# Editing a minibinder against a Bacteroidota rhodanese domain protein

The target, a rhodanese domain-containing protein from Bacteroidota: MISTTFLSVKSQDNNSYDQLLQTYYKGTVELIKPAQLNHELETDSSIIILDTREKNEYKVSRLKNAIYAGYDNFNIKKFKNLPKDSKIVVYCSIGARSENIGEKLNSKGFNNVYNLYGGIFEWKNLGYPVYDSNSAETENVHVYSKEWGVWLEKGNKIYDK

The starting design, a 90-residue minibinder: SMSVKEMIEEMERLISENSPKNFARLIKLYEKATKKAKKESKKSDSEEISEQWNRIQLLFLQILNMAKEKDKKAKEELLDVHFKLFPKDV

Structure prediction before any mutation:
């Protein structure tokens, strides 16, 4: 009989993260997958990418041209002059915080807001690049904490001690 | 008292029994193992700790999937315990 322990270790890959995200997402904000966003960025320089993590996470690395928006200090007034149909993609580590920010944007009449599926973790896991404060590509990704770092499969895991 | 490793191994054994009678103990072990692992992670950053976290997170999903199928109350209790340990601010 194959032990559950052995099967568990081998089966954690592609399905486990999706299962975790299903427990965290309320489903209140439209999703965009990393592959789709990466493709759209090739031809649409008007897409606004908002990093909804804390500043120390943003300082480690971010998606190219991502604007620091924050979570606890998120200020919707910074976006009051944007057209309401601006395409906005919000992200955080896994997409839970950014779902809440997307809800706030929707409540203010923005109608083209998307949450990056799986956050910066999935972005990096699929091999898409992240950039440091000097706009140089880096392998470093802030993983929030050791226990959350298991979901980042590629790159260097950075966390506050 | 049980070590994190011993609690993980006991949860894995209980999962293999595949019985709804085990949900209360699985949830209790999951909570205890996670709390103890958090304390130990503050002291050390080893491959053993990383492997324990990987196994704990997988065990959460395995218990959740079993409870979804067999016991709605156990599912809700597990989620309640989990979100106290891992708040939704990630």
């Amino acid at each position: 009989m194959i032990s559950t322990t052995f099967l568990s270790v081998k089966s954690q890959d592609n399905n486990s993260y999706d299962q975790l995200l299903q427990t965290y997402y309320k489903g209140t904000v439209e999703l965009i997958k990393p592959a789709q966003l990466n493709h759209e960025l090739e031809t649409d320089s008007s897409i606004i990418i908002l990093d909804t993590r804390e500043k120390n996470e943003y300082k480690v690395s971010r998606l190219k041209n991502a604007i620091y928006a924050g979570y606890d200090n998120f200020n919707i007034k910074k976006f009051k002059n944007l057209p309401k149909d601006s395409k906005i993609v919000v992200y955080c580590s896994i997409g839970a915080r950014s779902e809440n920010i997307g809800e706030k944007l929707n409540s203010k009449g923005f109608n083209n807001v998307y949450n990056l599926y799986g956050g910066i973790f999935e972005w990096k896991n699929l091999g898409y690049p992240v950039y440091d404060s000097n706009s140089a590509e880096t392998e470093n990704v802030h993983v929030y904490s050791k226990e959350w770092g298991v979901w980042l499969e590629k790159g260097n895991k950075i966390y506050d001690k | 008292s049980m070590s994190v490793k011993e609690m993980i191994e006991e949860m894995e054994r209980l999962i293999s029994e595949n019985s709804p009678k085990n949900f209360a103990r699985l949830i209790k072990l999951y909570e205890k193992a996670t709390k103890k692992a958090k304390k130990e992670s503050k002291k050390s950053d080893s491959e053993e700790i990383s492997e324990q976290w990987n196994r704990i997170q997988l065990l959460f999903l395995q218990i959740l999937n079993m409870a979804k199928e067999k016991d709605k109350k156990a599912k809700e209790e597990l989620l309640d315990v989990h979100f106290k340990l891992f708040p939704k601010d990630v």

Every structure and binding effect described here is a computational prediction, with nothing measured.

The site spans two helical stretches of the target, one carrying S16, Q19, T23 and Y24 and the other K146, E147, W148, V150 and W151. The binder's third helix reaches both. Its second helix and the following loop meet the target's K146, while its fourth helix and tail run past the target's Y24 toward I94, A96, R97 and Y144.

Each design edits the working design, meaning the best so far, and is compared with it.

## Design 1: I15->L/K38->G/D89->Y

Computed binding stays about level. In helix 2, the binder's K38 gives up a salt bridge to the target's E147. In the tail, D89 trades hydrogen bonds with the target's R97 and Y144 for tyrosine packing against A96, R97 and N100. Binder position 15 has no lasting contact either way. The lost polar contacts may be dispensable, or the new packing may offset them. The starting design stays.

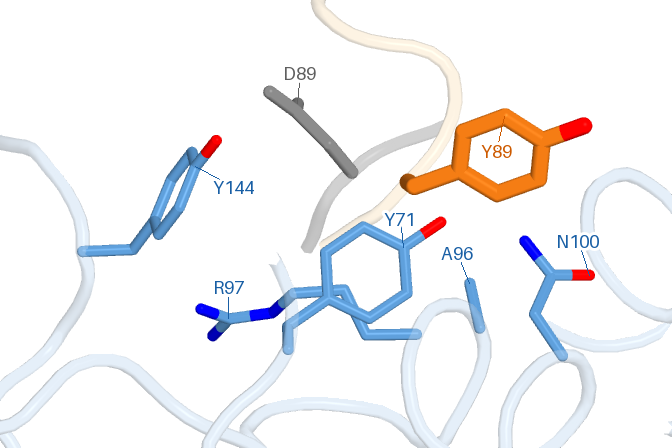
Binder edit D89->Y, with the old side chain in gray, the new one in orange, and the target's Y71, A96, R97, N100 and Y144 in blue. These views use one predicted model apiece and draw its polar contacts as dashes; the text counts only contacts that most of the models share.

## Design 2: S44->A

This edit is expected to hurt badly. The binder's S44, in the loop after helix 2, hydrogen-bonds through its backbone to the target's K146. With alanine that bond disappears, the pose shifts, and the salt bridge to the target's E147 goes too. Alanine has the same backbone atoms, so the effect is presumably indirect, perhaps through loop shape. The edit is dropped.

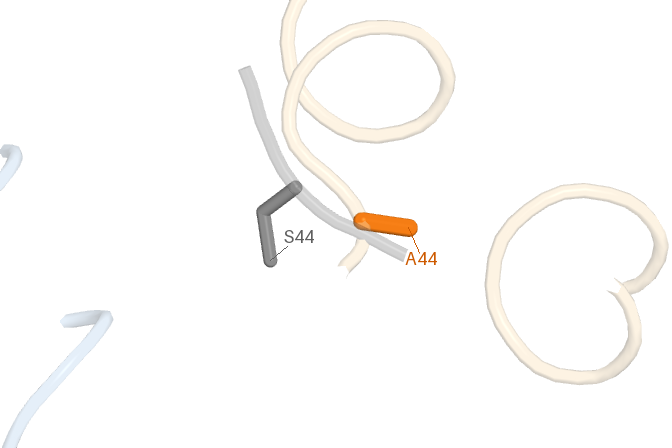
Binder edit S44->A, with the old binder laid onto the new pose and no target residue near enough to draw.

## Design 3: E12->P/N65->D/P87->V

The trio comes out far behind in the prediction and is discarded. Binder position 65 keeps its hydrogen bond to the target's Q19, position 87 still only grazes the target's Y24, and D89 loses a backbone bond to the target's Y144. These small changes hardly explain the drop. Proline at position 12 could disrupt the binder's first helix, though nothing isolates it.

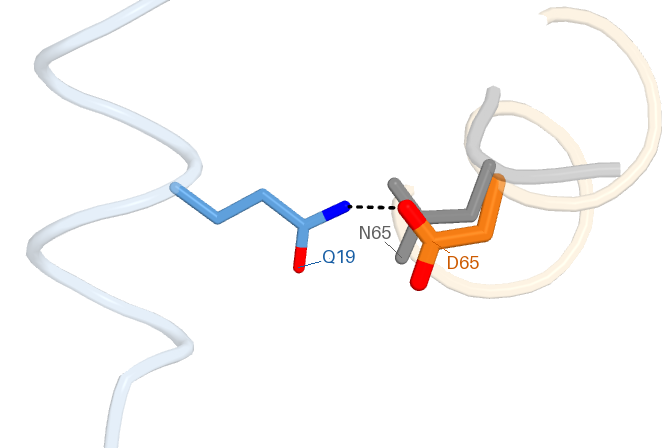
Binder edit N65->D beside the target's Q19.

## Design 4: W53->K/F86->Y/V90->I

Computed binding goes down sharply, and the binder can no longer be placed reliably. All three original residues pack against the target: W53 of helix 3 on K146 and E147, F86 of the tail on E147 and W148, and the terminal V90 on I94, Y144 and W148. Swapping tryptophan for lysine is the most drastic change chemically, but a snug site could also reject an extra hydroxyl or methyl group. None is kept.

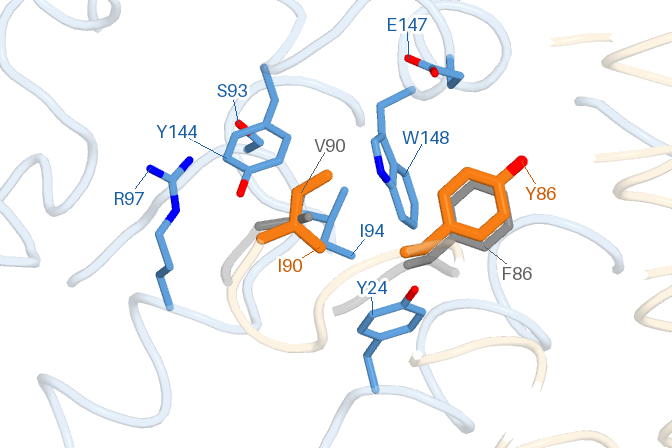
Binder edits V90->I and F86->Y with the target's Y24, S93, I94, R97, Y144, E147 and W148.

## Design 5: N65->S

The prediction barely moves. The binder's N65, in helix 3, hydrogen-bonds to the target's Q19, and the shorter serine makes no stable contact. Some tail contacts also rearrange. The bond to Q19 seems to be worth little, as is common where water can stand in for a polar partner. N65 stays.

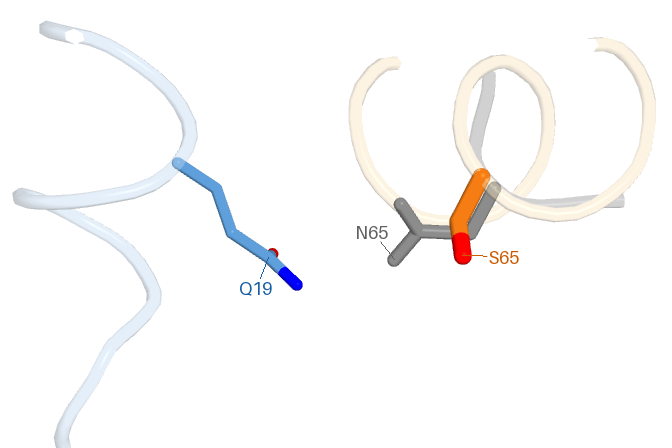
Binder edit N65->S next to the target's Q19.

## Design 6: N54->G

Glycine outperforms asparagine in silico. Position 54, in the binder's third helix, only brushes the target's V150 before and after. In the tail, the binder's D89 gains packing on the target's Y71 and loses a hydrogen bond to Y144, while K88 stops packing on the target's Y24. Design 5 shows similar shifts without benefit, so the contacts leave this gain unexplained. N54->G enters the working design.

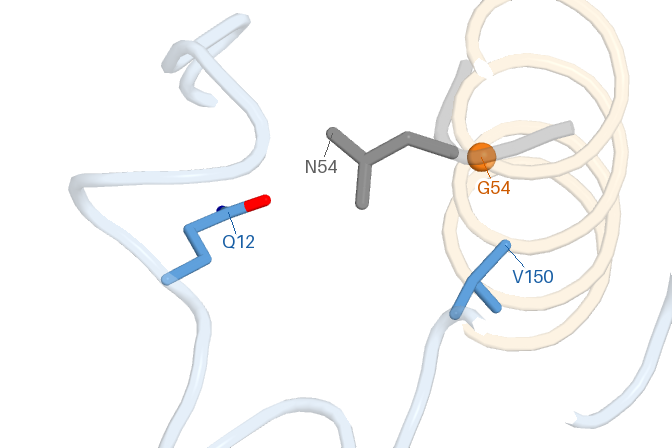
Binder edit N54->G with the target's Q12 and V150.

## Design 7: I49->Y/K70->M/K88->N

This combination is expected to hurt. Binder positions 49 and 70, in helix 3, stay clear of the target, and position 88 skims the target's Y24 and A96 as either residue. The contacts offer no explanation, and the edits are set aside.

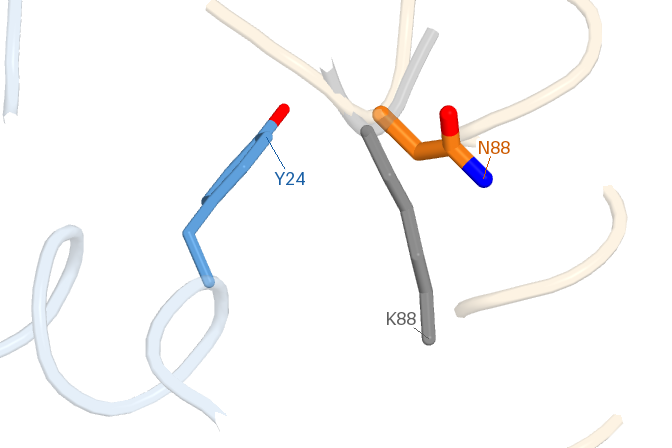
Binder edit K88->N near the target's Y24.

## Design 8: S44->A

Now made alongside G54, the edit underperforms heavily in silico. The binder's S44 holds its backbone bond to the target's K146 in the working design, whereas the alanine variant settles into no dependable pose. As a lone edit, it appears to unsettle docking in both backgrounds. Serine is retained.

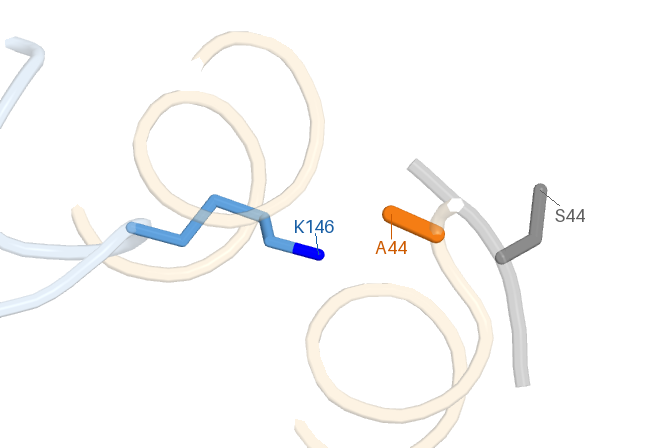
Binder edit S44->A and the target's K146, with the variant laid onto the earlier design's pose.

## Design 9: E9->D

Computed binding is essentially unchanged. The binder's E9, in helix 1, has no regular contact with the target, and aspartate keeps the charge on a shorter side chain that has none either. The edit is not adopted.

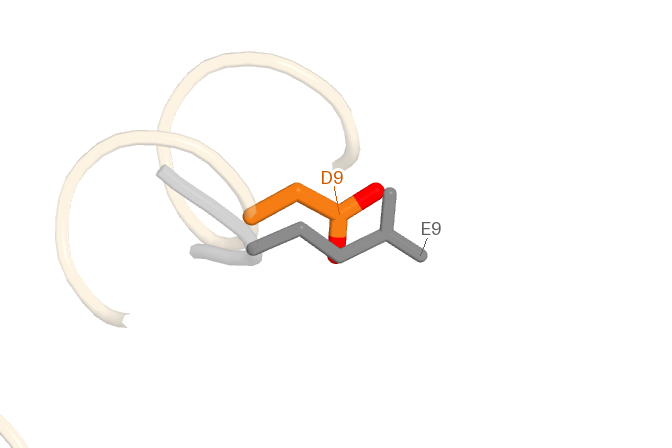
Binder edit E9->D, with no target residue close enough to show.

## Design 10: E77->K

The two versions tie, more or less, in the prediction. This edit reverses a charge in the binder's fourth helix, but neither side chain engages the target, which probably explains the indifference. E77 remains.

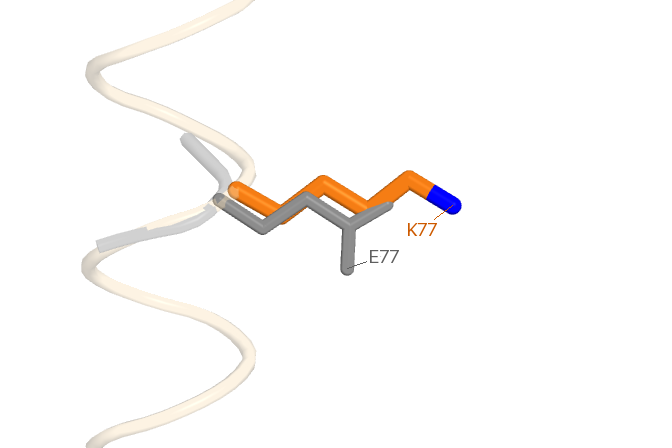
Binder edit E77->K, too far from any target residue for one to be drawn.

## Design 11: S16->P/E69->Q/L79->A

Computed binding goes down. The binder's S16 and E69 sit off the interface, as do their replacements, and trimming L79 in helix 4 removes only a faint touch on the target's T23. The cost may lie within the binder, since proline interrupts helical hydrogen bonding and alanine fills less space than leucine. All three are left behind.

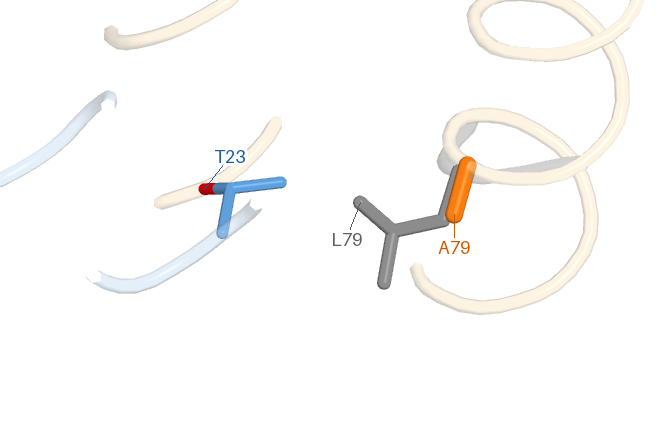
Binder edit L79->A with the target's T23.

## Design 12: W53->K/E69->V/V90->E

These edits are expected to hurt severely, and no trustworthy pose emerges. The binder's W53 had packed on the target's E147, and V90 on I94, Y144 and W148, while E69 made no contact. Two nonpolar contacts thus give way to charged side chains. Like design 4, this one changes both 53 and 90, so the blame cannot be divided. The working design stands.

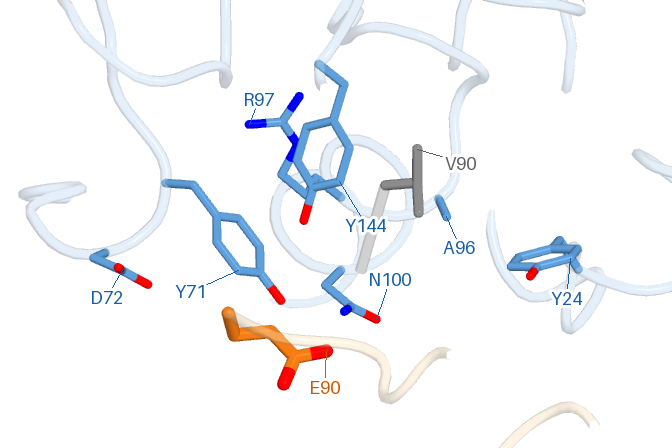
Binder edit V90->E, laid onto the earlier design's pose, with the target's Y24, Y71, D72, A96, R97, N100 and Y144.

## Design 13: Q57->E/N65->H/M66->S

The variant comes out behind in the prediction. The binder's Q57, in helix 3, hydrogen-bonds to the backbone of the target's E147 and packs on V150 and W151. Glutamate keeps only the W151 contact, and its charge may be unwelcome beside an acidic residue and nonpolar side chains. Binder position 65 loses a marginal touch on the target's Q19, and 66 has none to lose. The edits are not kept.

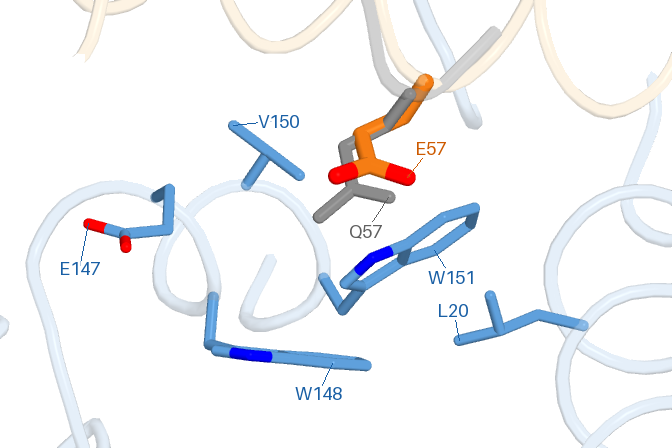
Binder edit Q57->E among the target's L20, E147, W148, V150 and W151.

## Design 14: S44->D/F86->W/V90->D

Computed binding goes down steeply, so the set is dropped. The binder's D44 preserves the backbone bond to the target's K146, and W86 still packs on E147 and W148. Position 90 changes most. Valine packs on the target's I94, Y144 and W148 and makes backbone bonds with A96 and R97, whereas aspartate merely grazes Y144. A charged side chain in this hydrophobic spot is the likeliest culprit, though helix 3 also loses some contact.

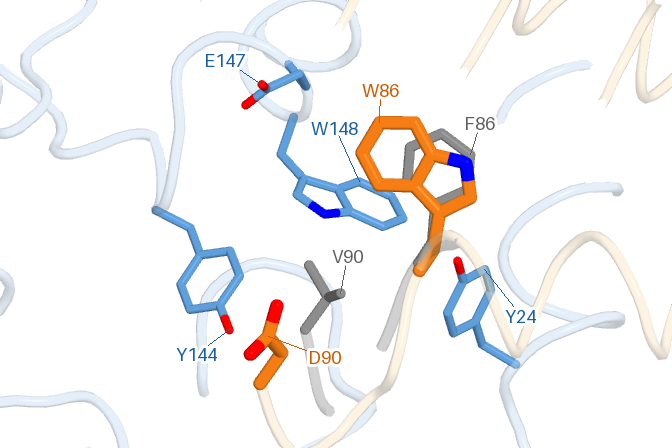
Binder edits V90->D and F86->W with the target's Y24, Y144, E147 and W148, the old binder laid onto the new pose.

## Design 15: L61->Q

Glutamine underperforms by a wide margin in silico. The binder's L61, in helix 3, rests against the target's S16, Q19, L20 and W151, while glutamine makes only glancing contact with the first three. One turn away, the binder's Q57 loses its hold on the target's E147 and V150. This single edit suggests that a nonpolar side chain here helps seat the helix. L61 stays.

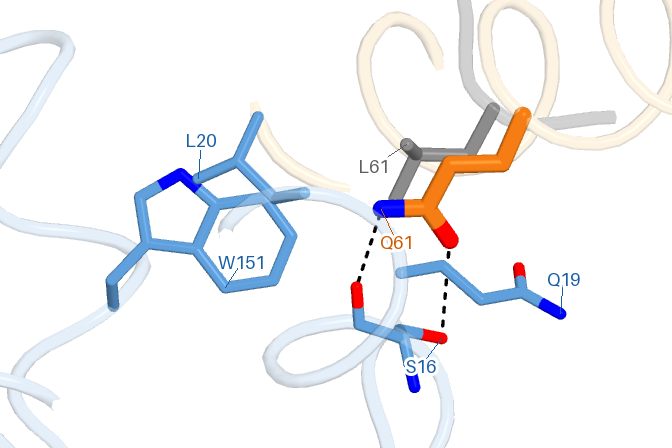
Binder edit L61->Q facing the target's S16, Q19, L20 and W151.

## Design 16: I15->V

This edit is expected neither to help nor to hurt. The binder's I15, in helix 1, makes no sustained target contact, and the slightly smaller valine does no more. The working design is unchanged.

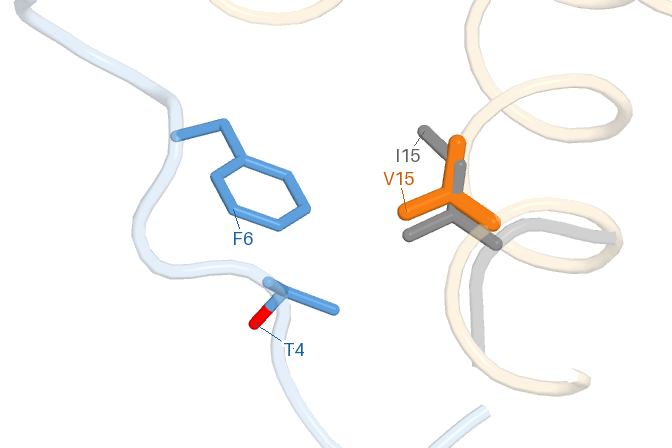
Binder edit I15->V with the target's T4 and F6.

## Design 17: Q57->L/L58->I/P87->D

Computed binding holds roughly steady. The binder's L57 packs on the target's W151 but lacks glutamine's contacts with E147 and V150, and the binder's L61 leaves W151. Meanwhile I58 picks up the target's Q12, and D87 hydrogen-bonds to and packs on the target's Y144. Gains may be cancelling losses, or leucine may suit position 57 better than glutamate does. Nothing is carried forward.

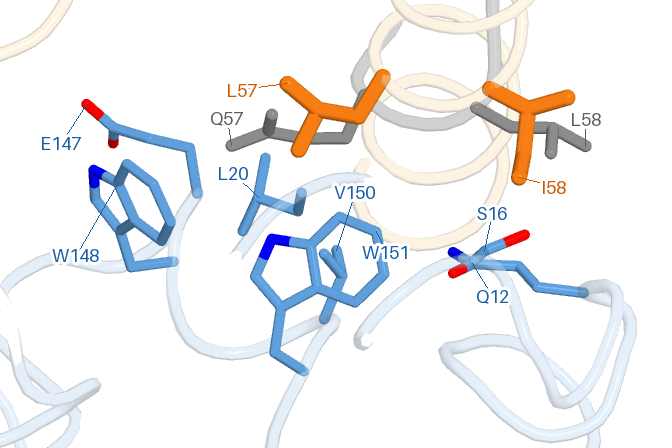
Binder edits Q57->L and L58->I with the target's Q12, S16, L20, E147, W148, V150 and W151.

## Design 18: S44->A/Q57->F/M66->Q

This set comes out ahead in the prediction. The binder's F57 gives up glutamine's hydrogen bond but packs across the target's E147, W148, V150 and W151, while the binder's L61 loses its W151 contact. A broad ring plausibly suits this tryptophan-rich patch, although no variant tests it alone. Binder position 66 stays off the interface.

The binder's A44, so costly by itself, now keeps the backbone bond to the target's K146. Better packing at 57 may hold the pose well enough to tolerate it. All three edits join the working design.

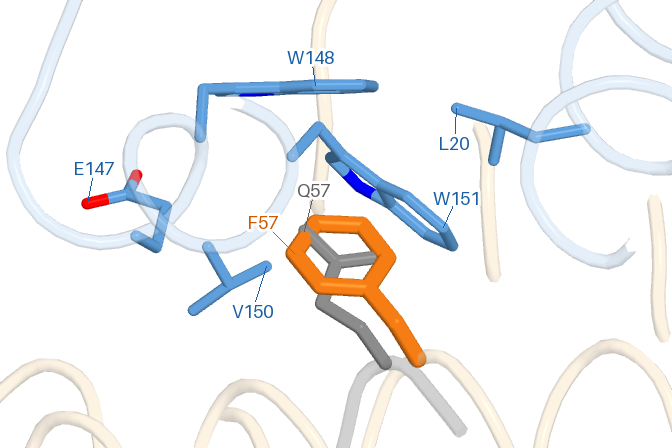
Binder edit Q57->F against the target's L20, E147, W148, V150 and W151.

## The resulting binder

Design 18 is the best overall: SMSVKEMIEEMERLISENSPKNFARLIKLYEKATKKAKKESKKADSEEISEQWGRIFLLFLQILNQAKEKDKKAKEELLDVHFKLFPKDV

It carries S44->A/N54->G/Q57->F/M66->Q, has a confidently modelled interface, and far outperforms the starting design in silico.

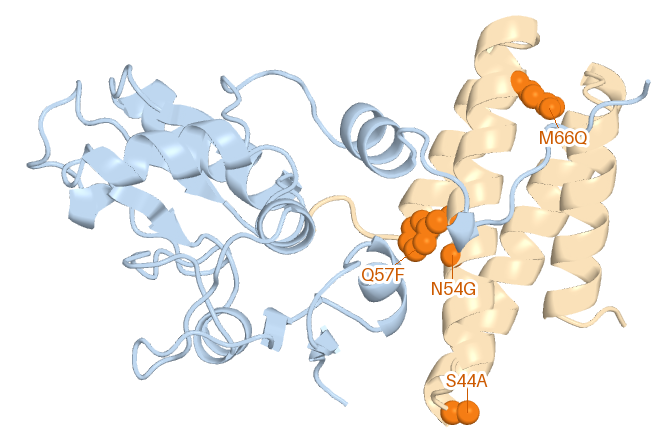
The whole final complex, with the target in pale blue, the binder in pale orange, and side chains that differ from the start as orange spheres.

## What this target wants

The predictions favor nonpolar packing along the binder's third helix. The clearest case is leucine at 61, against the target's S16 and Q19. The best design also places phenylalanine at 57 across the target's W148, V150 and W151, tryptophan at 53 on E147, and glycine between them at 54, whose benefit is unexplained.

In the tail, they favor keeping the binder's V90, with its side chain on the target's I94, Y144 and W148 and its backbone bonded to A96 and R97. Every design that changes it does far worse in the prediction, though always with other edits present, and the same is true of F86. The binder's H82 and F83 cover the target's Y24 but are never varied.

At the target's K146, the modelled hydrogen bonds come from the binder's backbone at 41 and 44, and serine is the safer choice at 44 unless the accompanying edits of design 18 are present. The bond from the binder's N65 appears optional.

The predictions argue against glutamine at binder position 61 and, less directly, against charged residues at 53, 57 and 90 and prolines in the first helix.